An antibody Fv against an ArsR-type helix-turn-helix protein

The target is an ArsR-type helix-turn-helix domain-containing protein from Oscillospiraceae. Its site is a largely helical surface where nonpolar side chains lie beside a group of glutamates.

Target sequence: MANPAKDAAALCALLANENRMVILCHLMTGPMNVGQLHKRLKGITQSALSQHLTLLRANRIVECDKQGQSMVYKIVDQRAIRLIETVEEIFLLKAAAGMPPDGETNERK

Starting Fv: VH: EVQLQQSGAELVKPGASVKLSCKASGYTFTGYHMHWVKQRPGQGLEWIGLIVPRKGKTYYNEKFKTRATLTVDKSSSTAYMQLSSLTSEDSAVYYCARTLHFLLGEGLDVWGTGTTVTVSS VL: QIVLTQSPALMAASPGEKVTITCSVSSSVGPGLIHWYQQKSETSPKPWIYGTSNLESGVPIRFSGSGSGTSYSLTISSLEAEDAATYYCQQLYNFPVTFGGGTKLEIK

Computed backbone of the complex, before any changes:
């Protein structure tokens, strides 16, 4: 009795914030602590950033580990990674390309 | 230290193929897109295409699409470009260069060392 | 295809002078962002300005970038000898990705 619509809606709701999208895009490049992320985000307080990270951690999108005196975050939810890549593809890459079919799905062979 | 180390110079005959490598170090390879850029002597920069390493998805400049093939080996953090049916017009330096996720609005932030390809008739 | 036209193609200026290099874009690009690269003889291009106006790490503050729509520029407020190089503008957001033809800046 899985409810895939409910699960999909919950994941989309977590990504429905500009700052959380940007945070996750940066974490796709590798683990970062709060200070490193804060340097990359414009117009957000460190306290607001920490609240976003807390929300993402509570929903198991990211994990947090100690490295020395710092808490280092990384993405652990592969569905979130795939969705962010799909958003990039739709809004940026395919729009930029004016798109023919990609070479990976070979309907022409 | 983030580095893109490219393979050494190539001297090839017209009609041949070449496969260039670009080894990434110092960062999470699958977190960035890899581009390939051509620069002929005394000329500007021309984009060949990009590959998204996590998925292997590719986007090509139509000018190169029938002759260029971009691939990655995630286990060795290495990107490859194969270029076939070489002519003297293909004599150039070829760069790999990375970008972040396009949503972030940043450019090609690290460039490789470049590989010189010389096609001699 | 989006064509980026740089002007001038070649220029020379004296140390201390203000230098402006322009990049004209054939039509508006997606997010309206232009990137700039510095290239010196026999080296790889270096990232210089991203997102129209943001200096890359290590770029001297005498450099600035500006523009919107189809008109963009790179300005050096007071030219230094080390600034001699070729500068390229670039758009990433309409494929094929395109670069300007370059502006070669020499010191008098």
């Amino acid at each position: 009795m899985a409810n895939p619509a409910k699960d999909a809606a919950a994941l989309c709701a977590l990504l429905a914030n500009e700052n959380r999208m940007v945070i996750l895009c940066h974490l796709m490049t590798g683990p970062m602590n709060v200070g490193q992320l804060h340097k990359r985000l414009k117009g957000i307080t460190q306290s607001a950033l920490s609240q976003h990270l807390t929300l993402l951690r509570a929903n198991r999108i990211v994990e947090c580990d100690k490295q020395g005196q710092s808490m280092v975050y990384k993405i652990v939810d592969q569905r979130a990674i795939r969705l962010i890549e799909t958003v990039e593809e739709i809004f940026l890459l395919k729009a930029a390309a004016g798109m023919p079919p990609d070479g990976e799905t070979n309907e022409r062979k | 230290e983030v580095q893109l180390q490219q393979s050494g110079a190539e001297l090839v005959k017209p009609g041949a193929s070449v496969k260039l490598s670009c080894k990434a170090s110092g960062y999470t390879f699958t977190g960035y897109h890899m581009h390939w850029v051509k620069q002929r002597p005394g000329q500007g920069l021309e984009w060949i295409g990009l590959i998204v390493p996590r998925k292997g998805k590719t986007y090509y400049n139509e000018k190169f699409k029938t002759r260029a093939t971009l691939t990655v080996d995630k286990s060795s953090s290495t990107a490859y470009m194969q270029l076939s049916s070489l002519t003297s017009e293909d004599s150039a330096v070829y760069y790999c260069a990375r970008t972040l996720h396009f949503l972030l609005g940043e450019g090609l932030d690290v460039w490789g060392t470049g590989t010189t390809v010389t096609v001699s008739s | 295809q989006i064509v980026l036209t740089q002007s001038p193609a070649l220029m020379a200026a004296s140390p201390g002078e203000k230098v402006t290099i322009t990049c004209s874009v054939s039509s508006s690009v997606g997010p309206g962002l232009i990137h700039w690269y510095q290239q010196k003889s026999e080296t790889s291009p270096k990232p210089w300005i991203y997102g129209t106006s943001n200096l890359e790490s290590g770029v001297p503050i005498r450099f600035s970038g500006s523009g919107s729509g189809t008109s963009y520029s790179l300005t050096i407020s007071s030219l230094e000898a080390e600034d001699a190089a070729t500068y390229y503008c670039q758009q990433l957001y309409n494929f094929p990705v395109t670069f300007g033809g370059g502006t070669k800046l020499e010191i008098k």

No binding was measured, and all structures and outcomes here are computed predictions. Numbering runs sequentially along each chain; binder residues are marked heavy or light, and unmarked residues belong to the target. Initially, CDR-H3 lies against Met21, Val22, Cys25 and Leu92, while CDR-H2 forms salt bridges with Glu85 and Glu89.

As a result of heavy G56H/T58Y, predicted affinity is neither gained nor lost. Neither CDR-H2 position holds a steady target contact before or after, so the added rings apparently find nothing to grip.

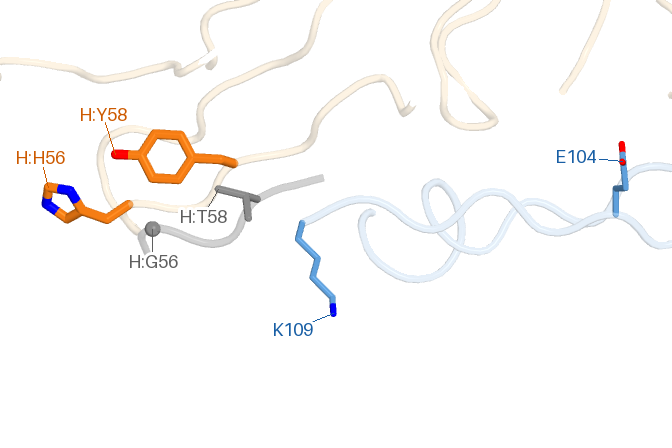
Heavy G56H/T58Y with target Glu104 and Lys109, showing old side chains in gray, new ones in orange and target residues in blue. Dashes in these pictures mark polar contacts in a single prediction; the description keeps to bonds found in a majority of the models.

Heavy V52D/G56A is predicted to be binding-neutral. In CDR-H2, heavy Val52 only grazes Leu93, and the aspartate replacing it sits near the like-charged Glu88 without evident net cost. Heavy Ala56, like the glycine, makes no lasting contact.

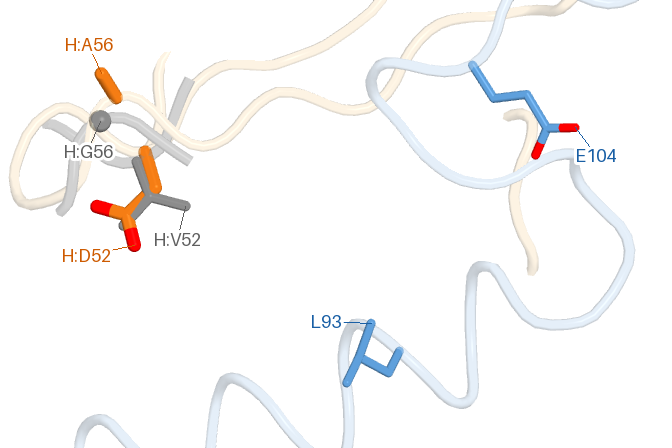
Heavy V52D/G56A with target Leu93 and Glu104.

For the design carrying heavy H101P and light V29L, modelled association is favored over the start, and both mutations are carried forward. In CDR-H3, heavy His101 touches Cys25, Ile84 and Glu88 and hydrogen-bonds to the Ile84 backbone; proline instead rests against Cys25 and Thr29 in a shifted pose. It may stiffen the loop, although light Leu29 in CDR-L1 could contribute without a steady contact of its own.

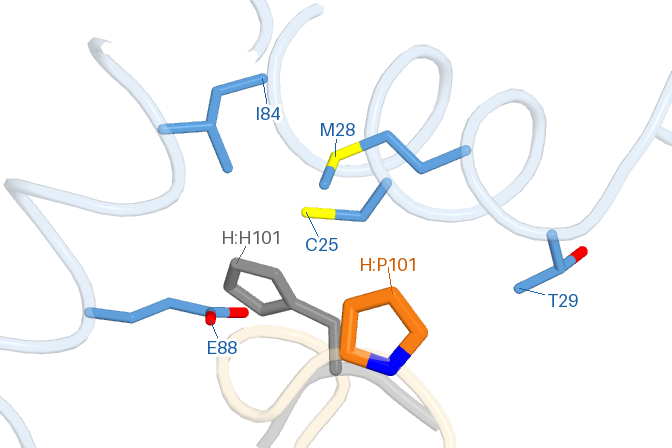
Heavy H101P with target Cys25, Thr29, Ile84 and Glu88.

With heavy L100N/L104H, much predicted affinity is lost. Before mutation, heavy Leu104 covers Val22, Cys25 and His26, while heavy Leu100 skims His26 and Arg40. The variant cannot be placed reliably, so loss of nonpolar CDR-H3 packing is only a plausible explanation.

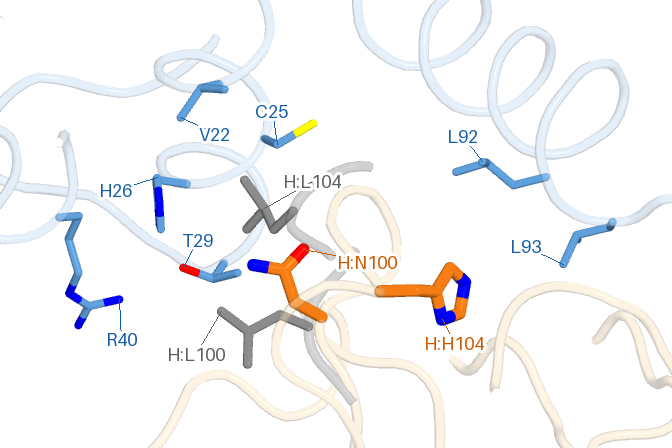
Heavy L100N/L104H laid onto the earlier pose, with target Val22, Cys25, His26 and Arg40.

Heavy P101R/L104F is expected to hinder binding. The arginine gains a salt bridge to Glu88, but the phenylalanine leaves the Val22, Cys25 and His26 patch, and heavy Phe102 loses its backbone hydrogen bond to Glu88. Hydrophobicity alone may be insufficient where leucine's shape fits.

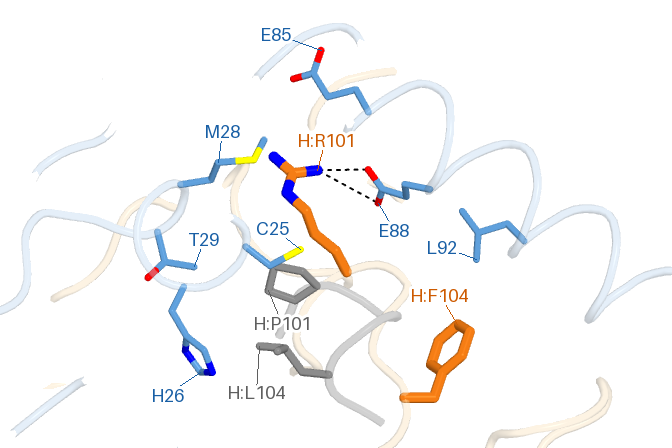
Heavy P101R/L104F with target Cys25, His26, Glu88 and Leu92.

For heavy T58R/L103N, computed association is strongly disfavored relative to the best design so far. Heavy Leu103 lies against Met21, Cys25 and Glu88, whereas asparagine keeps no stable contact, probably because its amide suits this partly nonpolar surface poorly. A new backbone hydrogen bond from heavy Arg58 to Asn106 does not compensate.

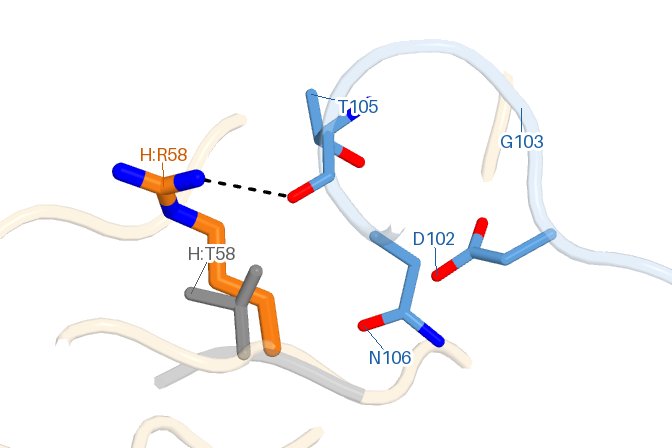
Heavy T58R with target Asp102, Thr105 and Asn106.

As a result of heavy Y32L/R54P/Y59I, predicted affinity falls. Heavy Leu32 preserves the CDR-H1 contact with Thr29, but in CDR-H2 proline removes the salt bridge from heavy Arg54 to Glu85. Heavy Ile59 meets Leu92 and Ala96 while giving up tyrosine's hydrogen bond to Glu89. Losing partners for these glutamates may explain the decline.

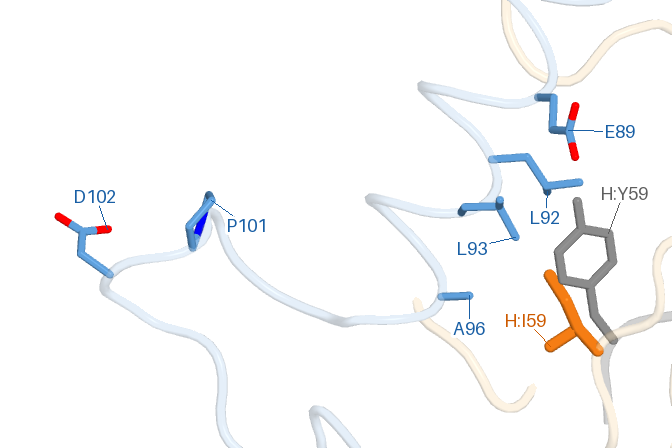
Heavy Y59I with target Glu89, Leu92, Leu93 and Ala96.

Heavy K55N/P101H is binding-neutral in the prediction. The asparagine drops a marginal contact with Glu85, and the restored histidine recovers its hydrogen bond to the Ile84 backbone. Proline therefore seems dispensable in this background, which cautions against crediting it alone for the earlier gain.

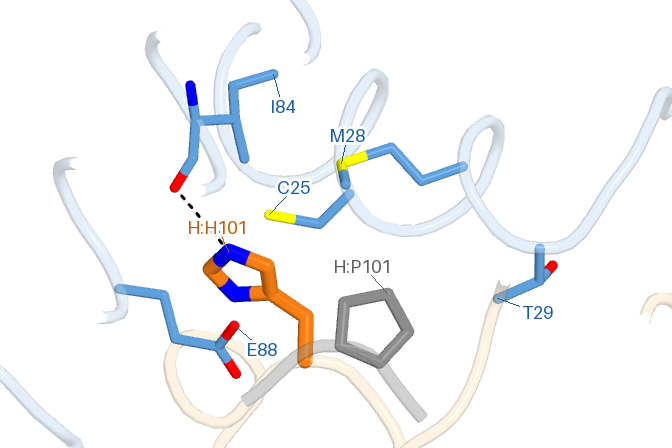
Heavy P101H with target Cys25, Met28, Ile84 and Glu88.

For the design carrying heavy R54W/P101S, modelled association is far weaker than for the best design so far. Tryptophan touches Glu85 but cannot pair with its charge, while serine keeps Cys25 and trades Thr29 for a hydrogen bond to Glu88. The missing salt bridge and a looser CDR-H3 are both possible causes.

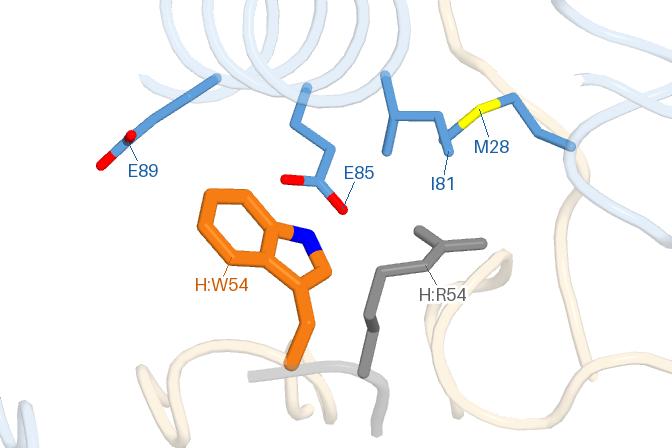
Heavy R54W with target Ile81, Glu85 and Glu89.

Heavy L103Q with light Y93T/F95G brings a large loss of predicted affinity. The glutamine abandons Met21, Cys25 and Glu88, and neighboring heavy Leu104 leaves Cys25 and His26, suggesting that the CDR-H3 tip is unseated. CDR-L3 sheds aromatic rings that only brushed Leu92 and Leu93, although light Gly95 gains a backbone hydrogen bond with Ala95.

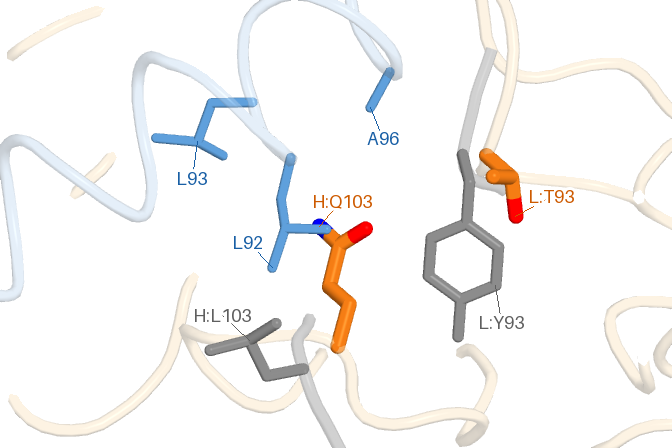
Heavy L103Q and light Y93T with target Leu92, Leu93 and Ala96, the old binder laid onto the new pose.

Heavy F102N/L103R with light F95L is predicted to hinder binding severely. Heavy Phe102 ordinarily lies against Glu88, Leu92 and Leu93, next to heavy Leu103, while light Phe95 just reaches Leu93. No reliable pose emerges, but polar and charged replacements presumably suit the nonpolar surface under CDR-H3 poorly.

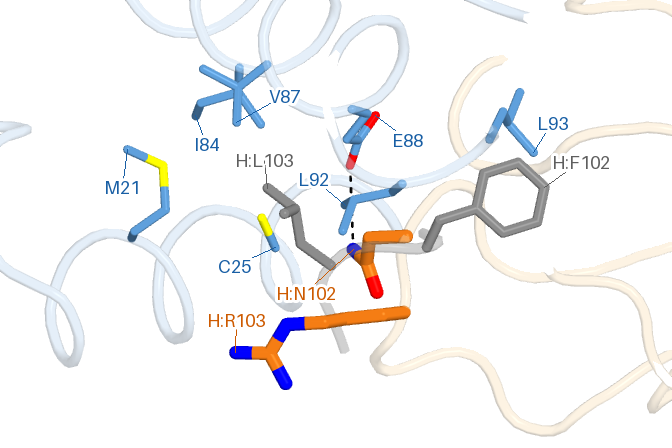
Heavy F102N/L103R with target Met21, Cys25, Glu88 and Leu92.

For heavy T28Y/K57F, computed association is on par with the best design so far. Heavy Tyr28 firms up a faint CDR-H1 contact with Thr29, while heavy Phe57 exchanges lysine's salt bridge to Glu89 for packing against Glu89, Pro101 and Glu104. These gains and losses may cancel.

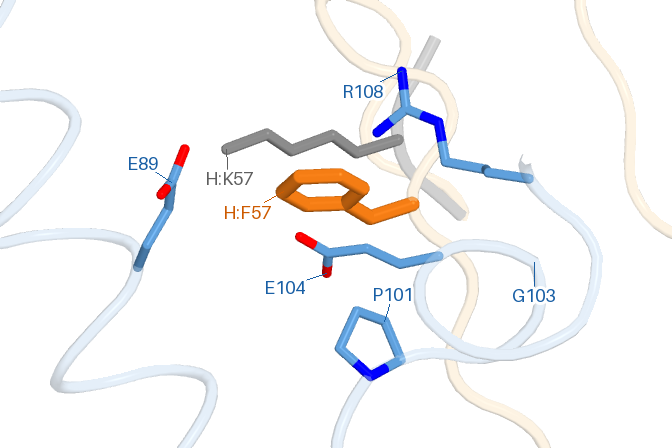
Heavy K57F with target Glu89, Pro101 and Glu104.

As a result of heavy L104N and light F95Q, predicted affinity drops sharply. Asparagine merely grazes Val22 and His26, where leucine sat closely, and the backbone bond from heavy Phe102 to Glu88 disappears. Light Gln95 remains peripheral, so the lost leucine is the likelier cause, though it is not isolated.

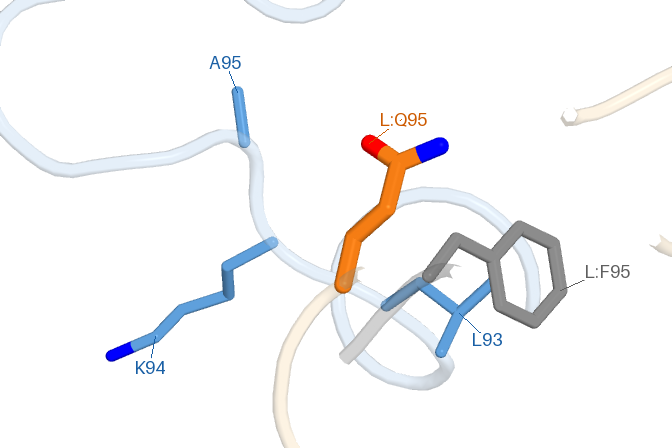
Light F95Q with target Leu93, Lys94 and Ala95.

Heavy G31S/R54K/L100F is expected to be binding-neutral. Heavy Ser31 adds a hydrogen bond to the Met28 backbone and heavy Phe100 settles against His26 and Arg40, without net benefit. Heavy Lys54 preserves the Glu85 salt bridge, suggesting that positive charge matters more here than arginine itself.

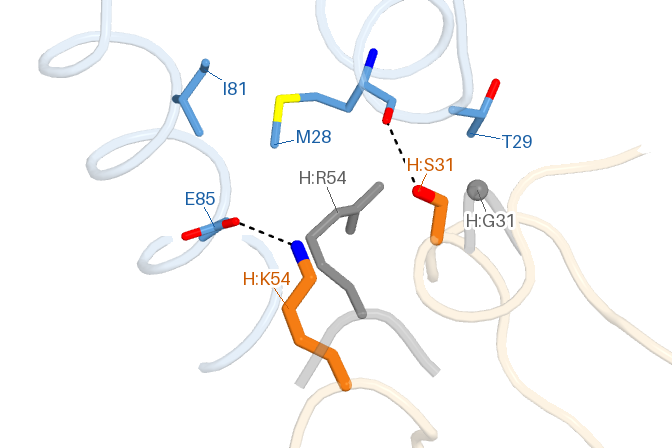
Heavy G31S/R54K with target Met28, Thr29 and Glu85.

For the design carrying heavy Y59N/F102Y, modelled association is disfavored relative to the best design so far. Heavy Asn59 gives up tyrosine's hydrogen bond to Glu89 and its contact with Leu93, bonding instead to the Leu92 backbone and touching Ala96. Heavy Tyr102 keeps the backbone bond to Glu88 and lies against Phe91 and Leu92. Since that exchange is conservative, the ring lost from CDR-H2 may be the greater cost.

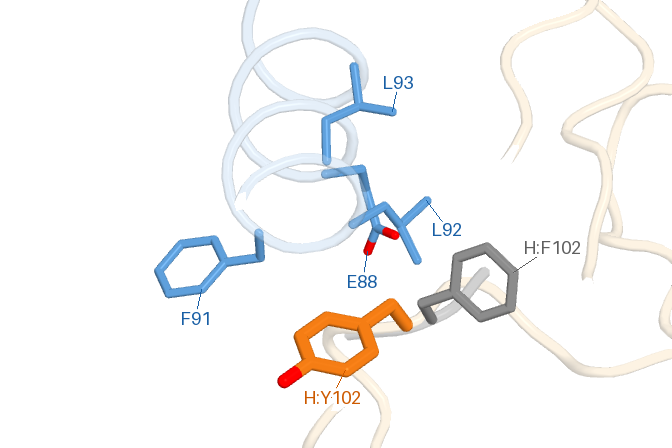
Heavy F102Y with target Glu88, Phe91, Leu92 and Leu93.

As a result of heavy T28I/L108F and light N94D, predicted affinity is gained, and all three mutations are kept. Their own contacts explain little: heavy Ile28 skims Thr29 to Pro31, heavy Phe108 in CDR-H3 stays without steady contact, and light Asp94 just reaches Lys94 and Ala95. The benefit may be indirect, since the shifted pose brings heavy Phe102 onto Ala95, heavy Leu103 onto Phe91 and heavy Glu62 onto Pro100.

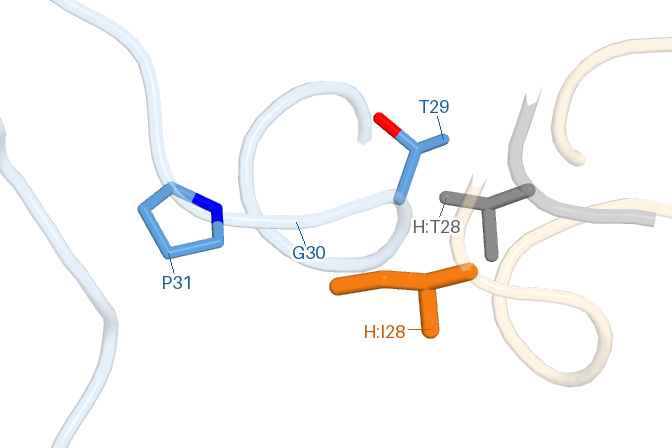
Heavy T28I with target Thr29, Gly30 and Pro31.

Heavy Y32H/R54E/Y59L is predicted to hinder binding greatly. Heavy His32 still meets Thr29, and heavy Leu59 covers Leu92 and Ala96 as the tyrosine did. Heavy Glu54, however, replaces the salt bridge to Glu85 with a like charge, making repulsion a likely cause. The hydrogen bonds from heavy His33 to Glu88 and from the light Phe95 backbone to Ala95 are also lost.

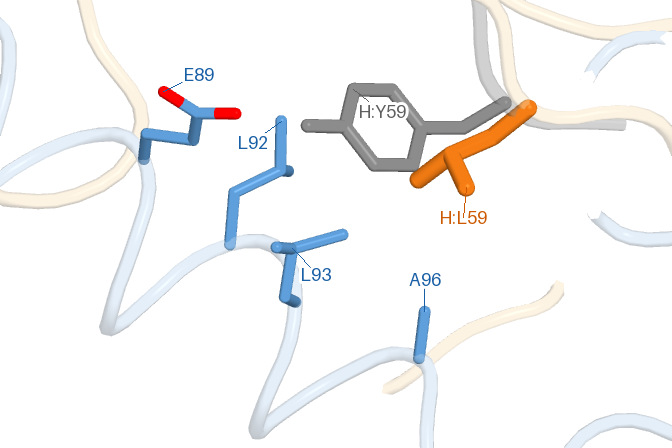
Heavy Y59L with target Glu89, Leu92, Leu93 and Ala96.

For heavy F102Y with light Y93R, computed association is favored over the best design so far, and both mutations are retained. Heavy Tyr102 repeats phenylalanine's backbone bond to Glu88 and its packing against Phe91, Leu92 and Ala95, while light Arg93 only brushes Ala95, as the tyrosine did. These contacts do not explain the gain. Heavy F102Y also appeared in a less favorable design, so the accompanying mutation or the changed background probably matters.

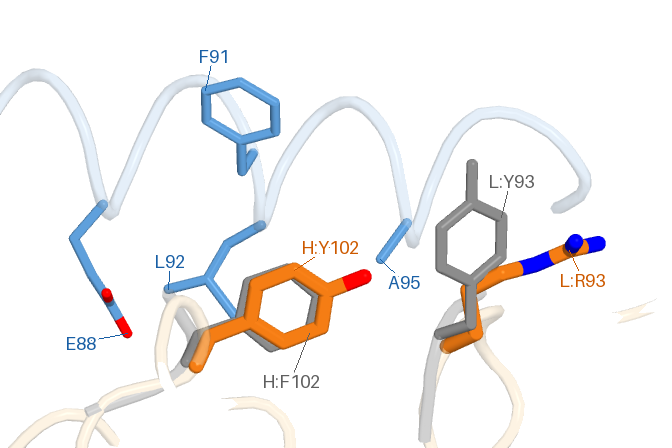
Heavy F102Y and light Y93R with target Glu88, Phe91, Leu92 and Ala95.

This last design is the best overall, carrying heavy T28I/H101P/F102Y/L108F and light V29L/Y93R/N94D. It is predicted to bind far better than the starting Fv, and its interface is modelled with confidence.

Final Fv: VH: EVQLQQSGAELVKPGASVKLSCKASGYIFTGYHMHWVKQRPGQGLEWIGLIVPRKGKTYYNEKFKTRATLTVDKSSSTAYMQLSSLTSEDSAVYYCARTLPYLLGEGFDVWGTGTTVTVSS VL: QIVLTQSPALMAASPGEKVTITCSVSSSLGPGLIHWYQQKSETSPKPWIYGTSNLESGVPIRFSGSGSGTSYSLTISSLEAEDAATYYCQQLRDFPVTFGGGTKLEIK

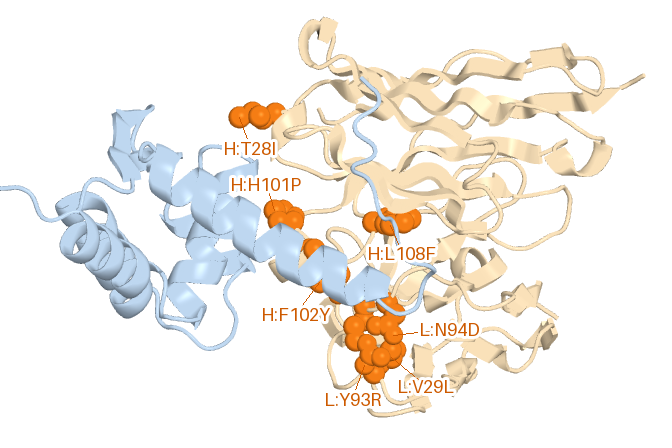
The final complex, with the target in pale blue, the binder in pale orange and the side chains that differ from the start as orange spheres.

Against this target, the predictions favor a largely nonpolar CDR-H3 tip. Heavy position 102 suits phenylalanine or tyrosine, with the ring against Phe91, Leu92 and Ala95 and the backbone bonded to Glu88. Leucine is favored at heavy 103, against Cys25, Val87 and Phe91, and at heavy 104, against Val22, Cys25 and His26. Heavy 101 accepts proline or histidine, and heavy 100 leucine or phenylalanine. In CDR-H2, the preference is for arginine or lysine at heavy 54 to pair with Glu85. Heavy Tyr32 on Thr29, and heavy Tyr59 and light Phe95 around Leu92 and Ala96, also seem worth keeping, although they were only replaced alongside other likely costly or confounding mutations.

The predictions disfavor designs with amide or charged side chains at heavy 102 to 104, a ring in place of heavy Leu104, or a neutral or acidic residue at heavy 54. New contacts at the rim do not reliably help, and the favored designs all preserve both the nonpolar tip and the positive partner for Glu85.